The target was the addiction module antidote protein HigA, from Pseudomonadota.

Target sequence: MKNLEALHPGMVLKTMFLEPLKLSVYRVAKDIHVPQTRLSQIIAGERAITPDTALRLSKYFGLEEIFWLELQAVYDLAKQKALMKEELDAIQPFQPKNL

Starting binder sequence: MSDRNKARLARVERRIIRFLARKFGLSSVDALEVMFRLADLLIAVIEGGDRSGLRDSLRRILKEVLREIGADVGNEELIEEFVDNVVEALEEEE

A model of the two together, with the target as the first chain:
């Protein structure tokens, strides 16, 4: 099974909300007052969900305000950690007793 | 699955995700993990109507995920509230 932390939030929007509810991208974009292309790119995995869009989607679907933004943050962190593992490993945690 | 049953499933799933976030404080990823584990059970109930063992299955699956993510599995009252919430969501449909 794929790691849910690596799943782009746009796939969650598409497969768990739009498809089962028979909602077109056009209809959702119109209802939440965003450009259709923004939502199309999010669903295609090509665009991140910004805080503005996240709040609109959470309100629209009756979810907690943090829902979409948290999914996006987890995805972004998982992706970034894979890109910079060696750099992160080289950083020493702050040691309060160091001079 | 019929369009009506798909819409019913989606509504139940949204309600479950919201409950897990609000009451258990689960992250969005963890709430989705619970939903993923419940999907086959929910589909079977919605399509077939057989609710035998439903409450026990819901408890078992939720506790399994809570253990896997390191969350507290000892709050039996909250677990029963979750089970009640899912059963109520399934009963509300047309």
């Amino acid at each position: 099974m794929k790691n849910l932390e690596a799943l782009h939030p746009g796939m969650v929007l598409k497969t768990m909300f739009l498809e089962p509810l028979k909602l077109s991208v056009y209809r959702v974009a119109k209802d939440i007052h965003v450009p259709q292309t923004r939502l199309s790119q999010i669903i295609a995995g090509e665009r991140a969900i910004t805080p503005d869009t996240a709040l609109r989607l959470s309100k629209y679907f009756g979810l907690e305000e943090i829902f979409w933004l948290e999914l996006q943050a987890v995805y972004d962190l998982a992706k970034q950690k894979a890109l910079m593992k060696e750099e992160l490993d080289a950083i020493q945690p702050f040691q309060p007793k160091n001079l | 699955m019929s369009d009506r049953n798909k819409a019913r499933l989606a509504r139940v799933e949204r309600r479950i995700i919201r409950f897990l976030a609000r009451k258990f404080g689960l992250s969005s990823v963890d709430a989705l993990e619970v939903m993923f584990r419940l999907a086959d059970l929910l589909i079977a109930v919605i399509e077939g109507g057989d609710r035998s063992g439903l409450r026990d299955s819901l408890r078992r699956i939720l506790k399994e995920v809570l253990r896997e993510i390191g969350a507290d599995v000892g709050n039996e009252e909250l677990i029963e509230e979750f089970v009640d919430n899912v059963v109520e969501a399934l009963e509300e449909e047309e």

All structures and binding outcomes described here were computed, and none was measured in the lab.

With Leu32Glu, the binder was predicted to bind far more weakly than the starting design, which served as the first template. Leu32, on the binder's second helix, had rested against the target's Val12, Met16, Phe67 and Leu71, whereas the mutant could not be placed on the target with confidence. Burying a charge among such hydrophobic side chains is costly, which probably explains the loss. The change was dropped.

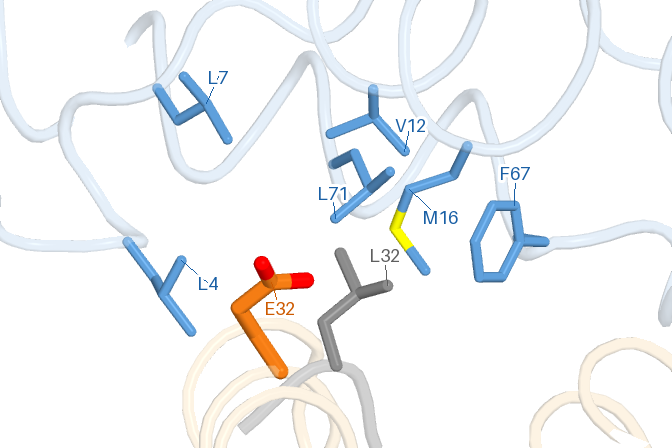
Leu32Glu laid onto the template's pose, with the old side chain gray, the new one orange, and target residues, including Val12, Met16, Phe67 and Leu71, blue. Each close-up shows one of several predicted models, with close polar atoms joined by dashes; some don't hold up in repeat predictions, and the text doesn't count them.

Ala21Met made predicted binding better. On the binder's first helix, alanine had only grazed the target's Glu64, while methionine lay against both Glu64 and Phe67. Its longer, flexible side chain apparently reached nonpolar surface that a methyl group could not. This mutant became the template.

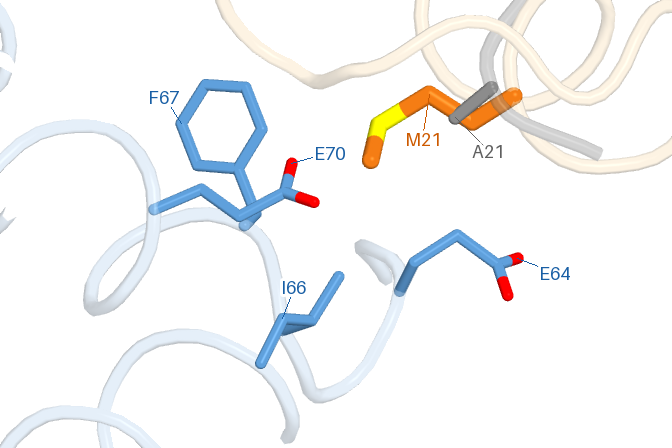
Ala21Met near the target's Glu64, Ile66, Phe67 and Glu70.

What Val29Asn and Phe36Ala together did to computed binding was essentially nothing. Both sat on the binder's second helix. Asn29 kept valine's contact with the target's Val74 but lost Leu4, and Ala36 gave up phenylalanine's contacts with Met1, Leu4 and Met16. This suggested that the lost packing contributed little. Neither change was kept.

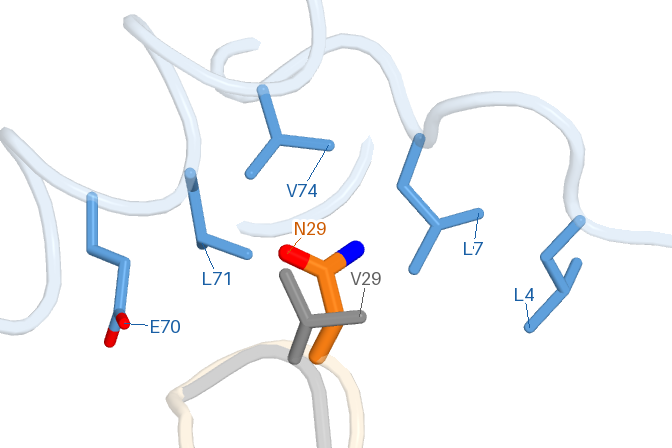
Val29Asn near the target's Leu4 and Val74.

Arg14Lys seemed inconsequential for predicted binding. This first-helix side chain shifted from the target's Phe17 to Leu63, and the binder's Phe36 lost touch with Met1. Arginine and lysine both carry a positive charge on a long hydrocarbon stem, so one nonpolar contact may simply have replaced another. The template stayed as it was.

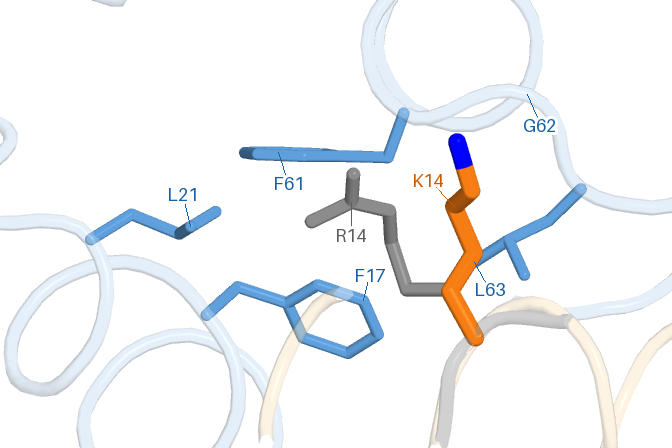
Arg14Lys near the target's Phe17 and Leu63.

Under Arg22Tyr, the modelled affinity moved downward. Arg22, on the binder's first helix, had formed a salt bridge with the target's Glu64. Tyrosine still leaned on that glutamate but had no positive charge to pair with it, a likely reason for the decline. Arginine was retained.

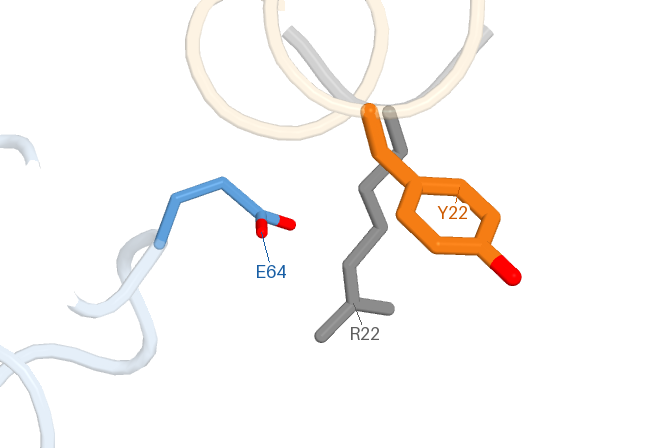
Arg22Tyr beside the target's Glu64.

If Leu32Asp were made, binding would probably be severely compromised, according to the prediction. In this template, the binder's leucine touched the target's Leu4, Met16, Phe67 and Leu71. Aspartate, like glutamate, left no reliable bound arrangement, again suggesting that this hydrophobic patch could not accommodate a carboxylate. The mutant was set aside.

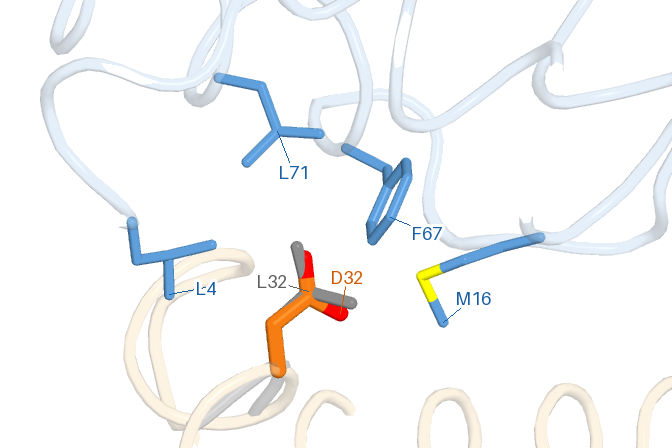
Leu32Asp laid onto the template's pose, among the target's Leu4, Met16, Phe67 and Leu71.

With Arg11Leu, binding was expected to be much better. Arginine at this first-helix position had hardly reached the target's Leu21, whereas leucine settled against it. Pairing two leucines buries nonpolar surface without drawing a charged group out of water, which may account for the gain. The mutant became the template, carrying Met21 and Leu11.

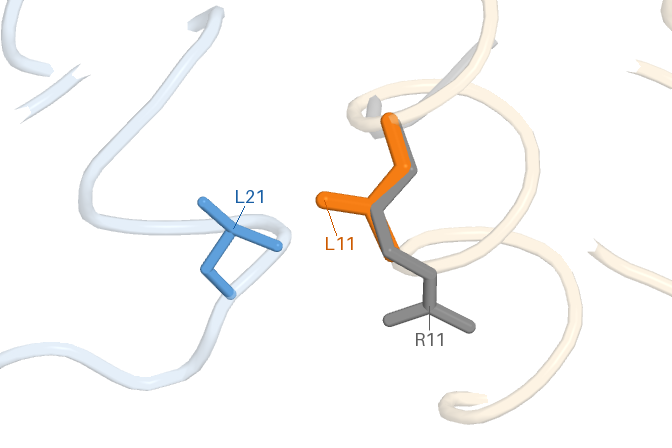
Arg11Leu beside the target's Leu21.

The combination of Ala10Asp and Arg22Gln sharply reduced predicted binding. The binder's Ala10 had nestled against the target's Pro20 and Leu21, and aspartate kept only Leu21. The binder's Leu11 also lost Leu21, although Arg14 gained Phe61 and Leu63. Position 22 only brushed Glu64, both before and after. A charge beside the nonpolar Leu21 was a plausible cause, but the two changes were not separated, and both were discarded.

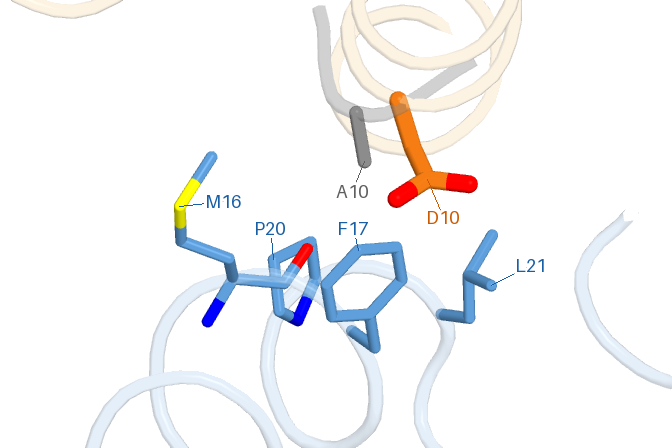
Ala10Asp near the target's Pro20 and Leu21.

Arg14Lys, placed in the newer template, appeared to make no real difference to computed binding. This time the binder's lysine kept arginine's contact with the target's Phe17 and added Leu63. An extra contact evidently did not guarantee a benefit, and the change was not adopted.

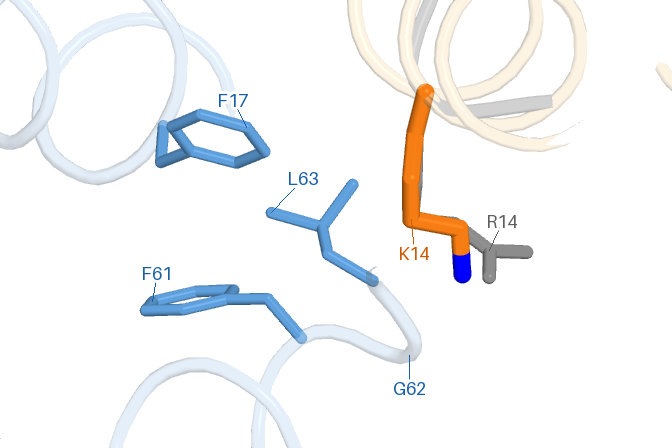
Arg14Lys beside the target's Phe17 and Leu63.

Under Arg18Leu and Arg37Ala, predicted affinity fell. Arg18, on the binder's first helix, had skimmed the target's Gly62 and Glu64, while leucine pressed against Leu63 and Glu64. Position 37, on the second helix, made no lasting target contact in either form. The contacts did not explain the decline, though removing positive charge might have hurt near an acidic residue such as Glu64. Both arginines stayed.

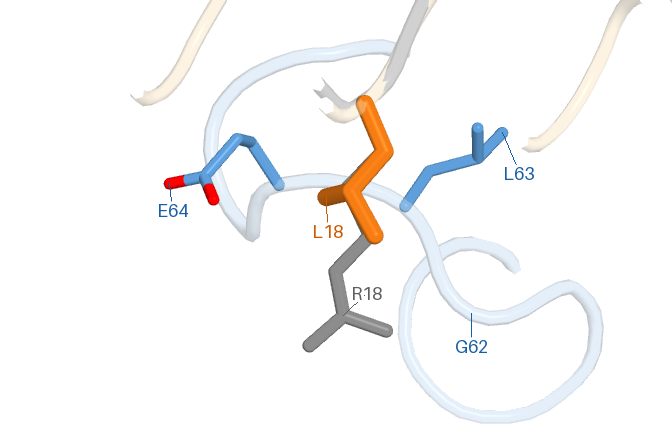
Arg18Leu near the target's Gly62, Leu63 and Glu64.

If Leu32Phe were made, predicted binding would be greatly weakened. Phenylalanine kept leucine's contacts with the target's Met16, Phe67 and Leu71 and added Leu7. Elsewhere, however, the binder's Lys6 lost Pro20, Arg14 lost Phe17, and Ser28 lost its hydrogen bond to the backbone of Phe67. The bulkier ring may have pushed the binder out of position, implying that this site needed the right shape as well as hydrophobicity. Leucine remained.

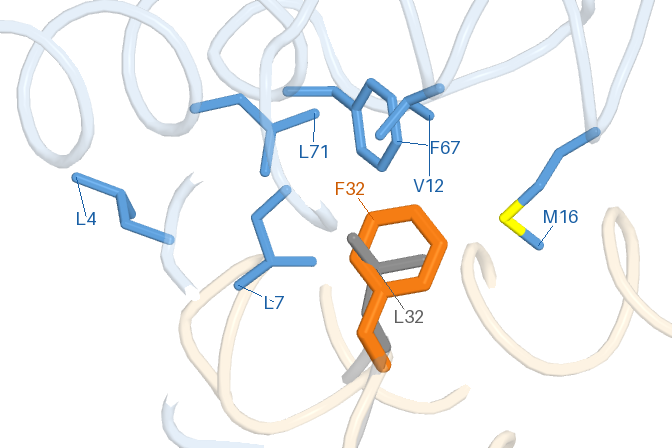
Leu32Phe among the target's Leu7, Met16, Phe67 and Leu71.

With Lys6Trp and Ala7Val, binding was likely to be far poorer by the same predictions. Early in the binder's first helix, Lys6 had lain along the target's Pro20, which tryptophan scarcely touched. Valine met Leu21, where alanine had only grazed Pro20 and Leu21, and the binder's Leu32 gained Val12. The larger side chains may have fitted poorly, but neither could be singled out. The template was unchanged.

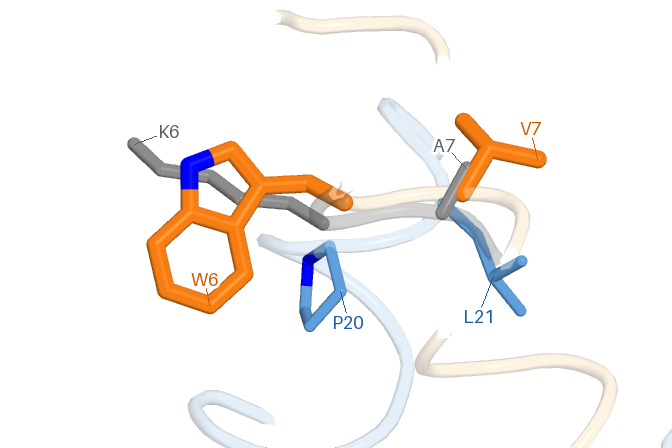
Lys6Trp and Ala7Val near the target's Pro20 and Leu21.

The effect of Glu33Lys on modelled binding was negligible. On the binder's second helix, glutamate had touched the target's Met1 and Leu4. Lysine kept only Leu4, and the binder's Leu32 lost contact with Phe67. Tolerance of a charge reversal suggested that charge mattered little here. The change was not carried forward.

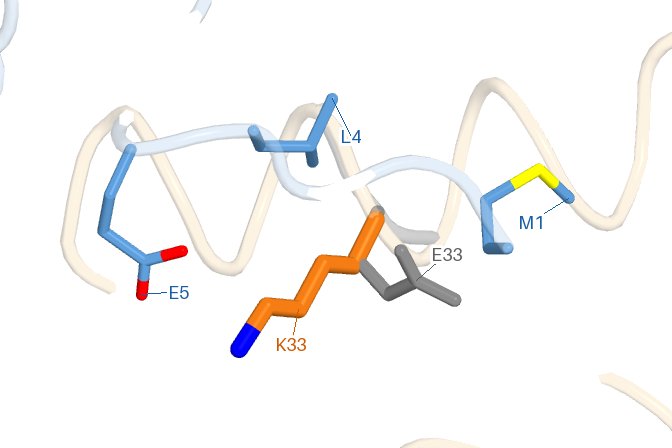
Glu33Lys near the target's Met1, Leu4 and Glu5.

Ala44Arg seemed immaterial to predicted binding. Neither side chain at this second-helix position of the binder made sustained contact with the target, so the added charge presumably had nothing to act on. Alanine was kept.

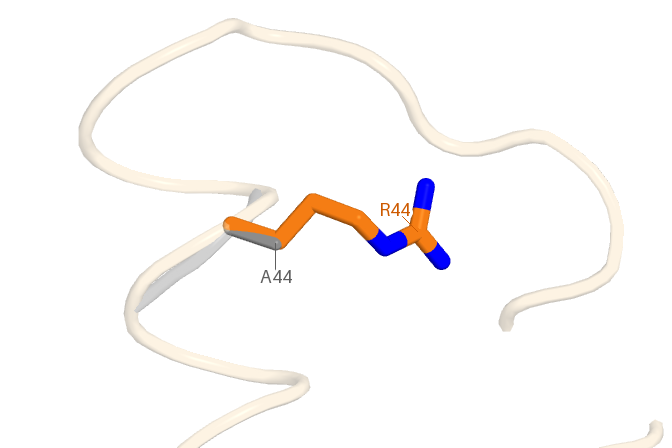
Ala44Arg, with no target residue close enough to be drawn.

Under Arg14Lys and Glu88Arg, computed affinity hardly moved. The binder's Lys14 again added the target's Leu63 to the existing Phe17 contact. Position 88, on the binder's fourth helix, had no persistent target contact with either charge, consistent with the neutral result. The template stood.

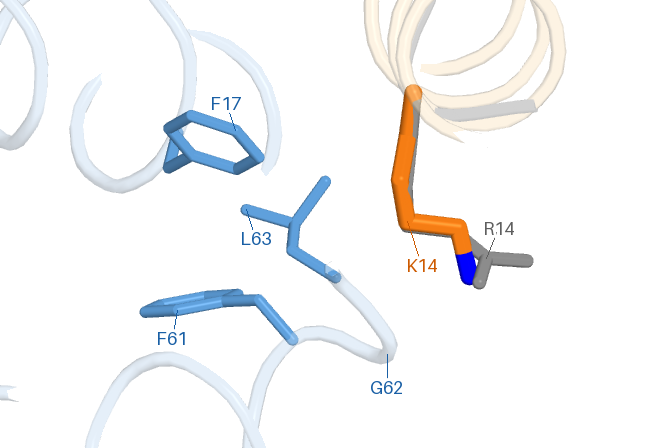
Arg14Lys next to the target's Phe17 and Leu63.

With Arg14Lys and Met35Val, predicted binding improved. The binder's Lys14 once more touched the target's Phe17 and Leu63, where arginine had touched only Phe17. On the second helix, methionine and valine alike made only glancing contact with the target's Met16. Since Arg14Lys alone had been neutral, the gain presumably involved Val35, by itself or together with Lys14, but the contacts did not reveal how. Both changes were kept.

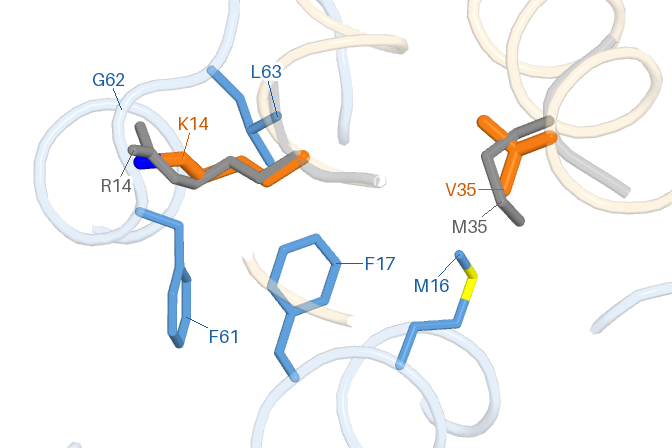
Arg14Lys and Met35Val near the target's Met16, Phe17 and Leu63.

That mutant was the best design overall, carrying Arg11Leu, Arg14Lys, Ala21Met and Met35Val. It had a confidently modelled interface and was predicted to bind far better than the starting design.

Final binder sequence: MSDRNKARLALVEKRIIRFLMRKFGLSSVDALEVVFRLADLLIAVIEGGDRSGLRDSLRRILKEVLREIGADVGNEELIEEFVDNVVEALEEEE

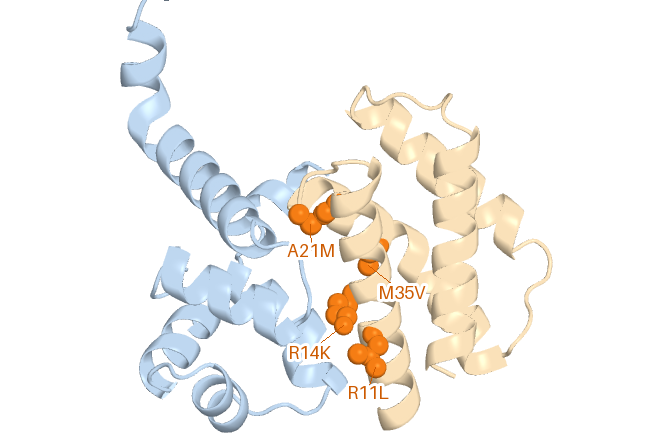
The final complex, with the target pale blue, the binder pale orange, and side chains that differ from the start as orange spheres.

For this target, the predictions favored well-fitted nonpolar side chains on the binder's first two helices. These were leucine at 32 against the target's Val12, Met16, Phe67 and Leu71, leucine at 11 against Leu21, and methionine at 21 against Glu64 and Phe67. Ile17 also covered the target's Leu63 and Phe67, though it was never varied. Position 14 accepted arginine or lysine, and the best design paired lysine there with valine at 35.

Among polar contacts, the predictions favored arginine at binder position 22, opposite the target's Glu64. The binder's Asp3 formed a salt bridge with Lys22, and its Ser28 hydrogen-bonded to Glu70 and the Phe67 backbone, although neither was tested. Binder positions 29, 33, 36, 44 and 88 tolerated the changes tried.

The predictions argued against an acidic or bulky aromatic side chain at binder position 32, and against tyrosine at 22. On the weaker evidence of paired changes, they also favored keeping small alanines at 7 and 10 and positive side chains at 6, 18 and 37.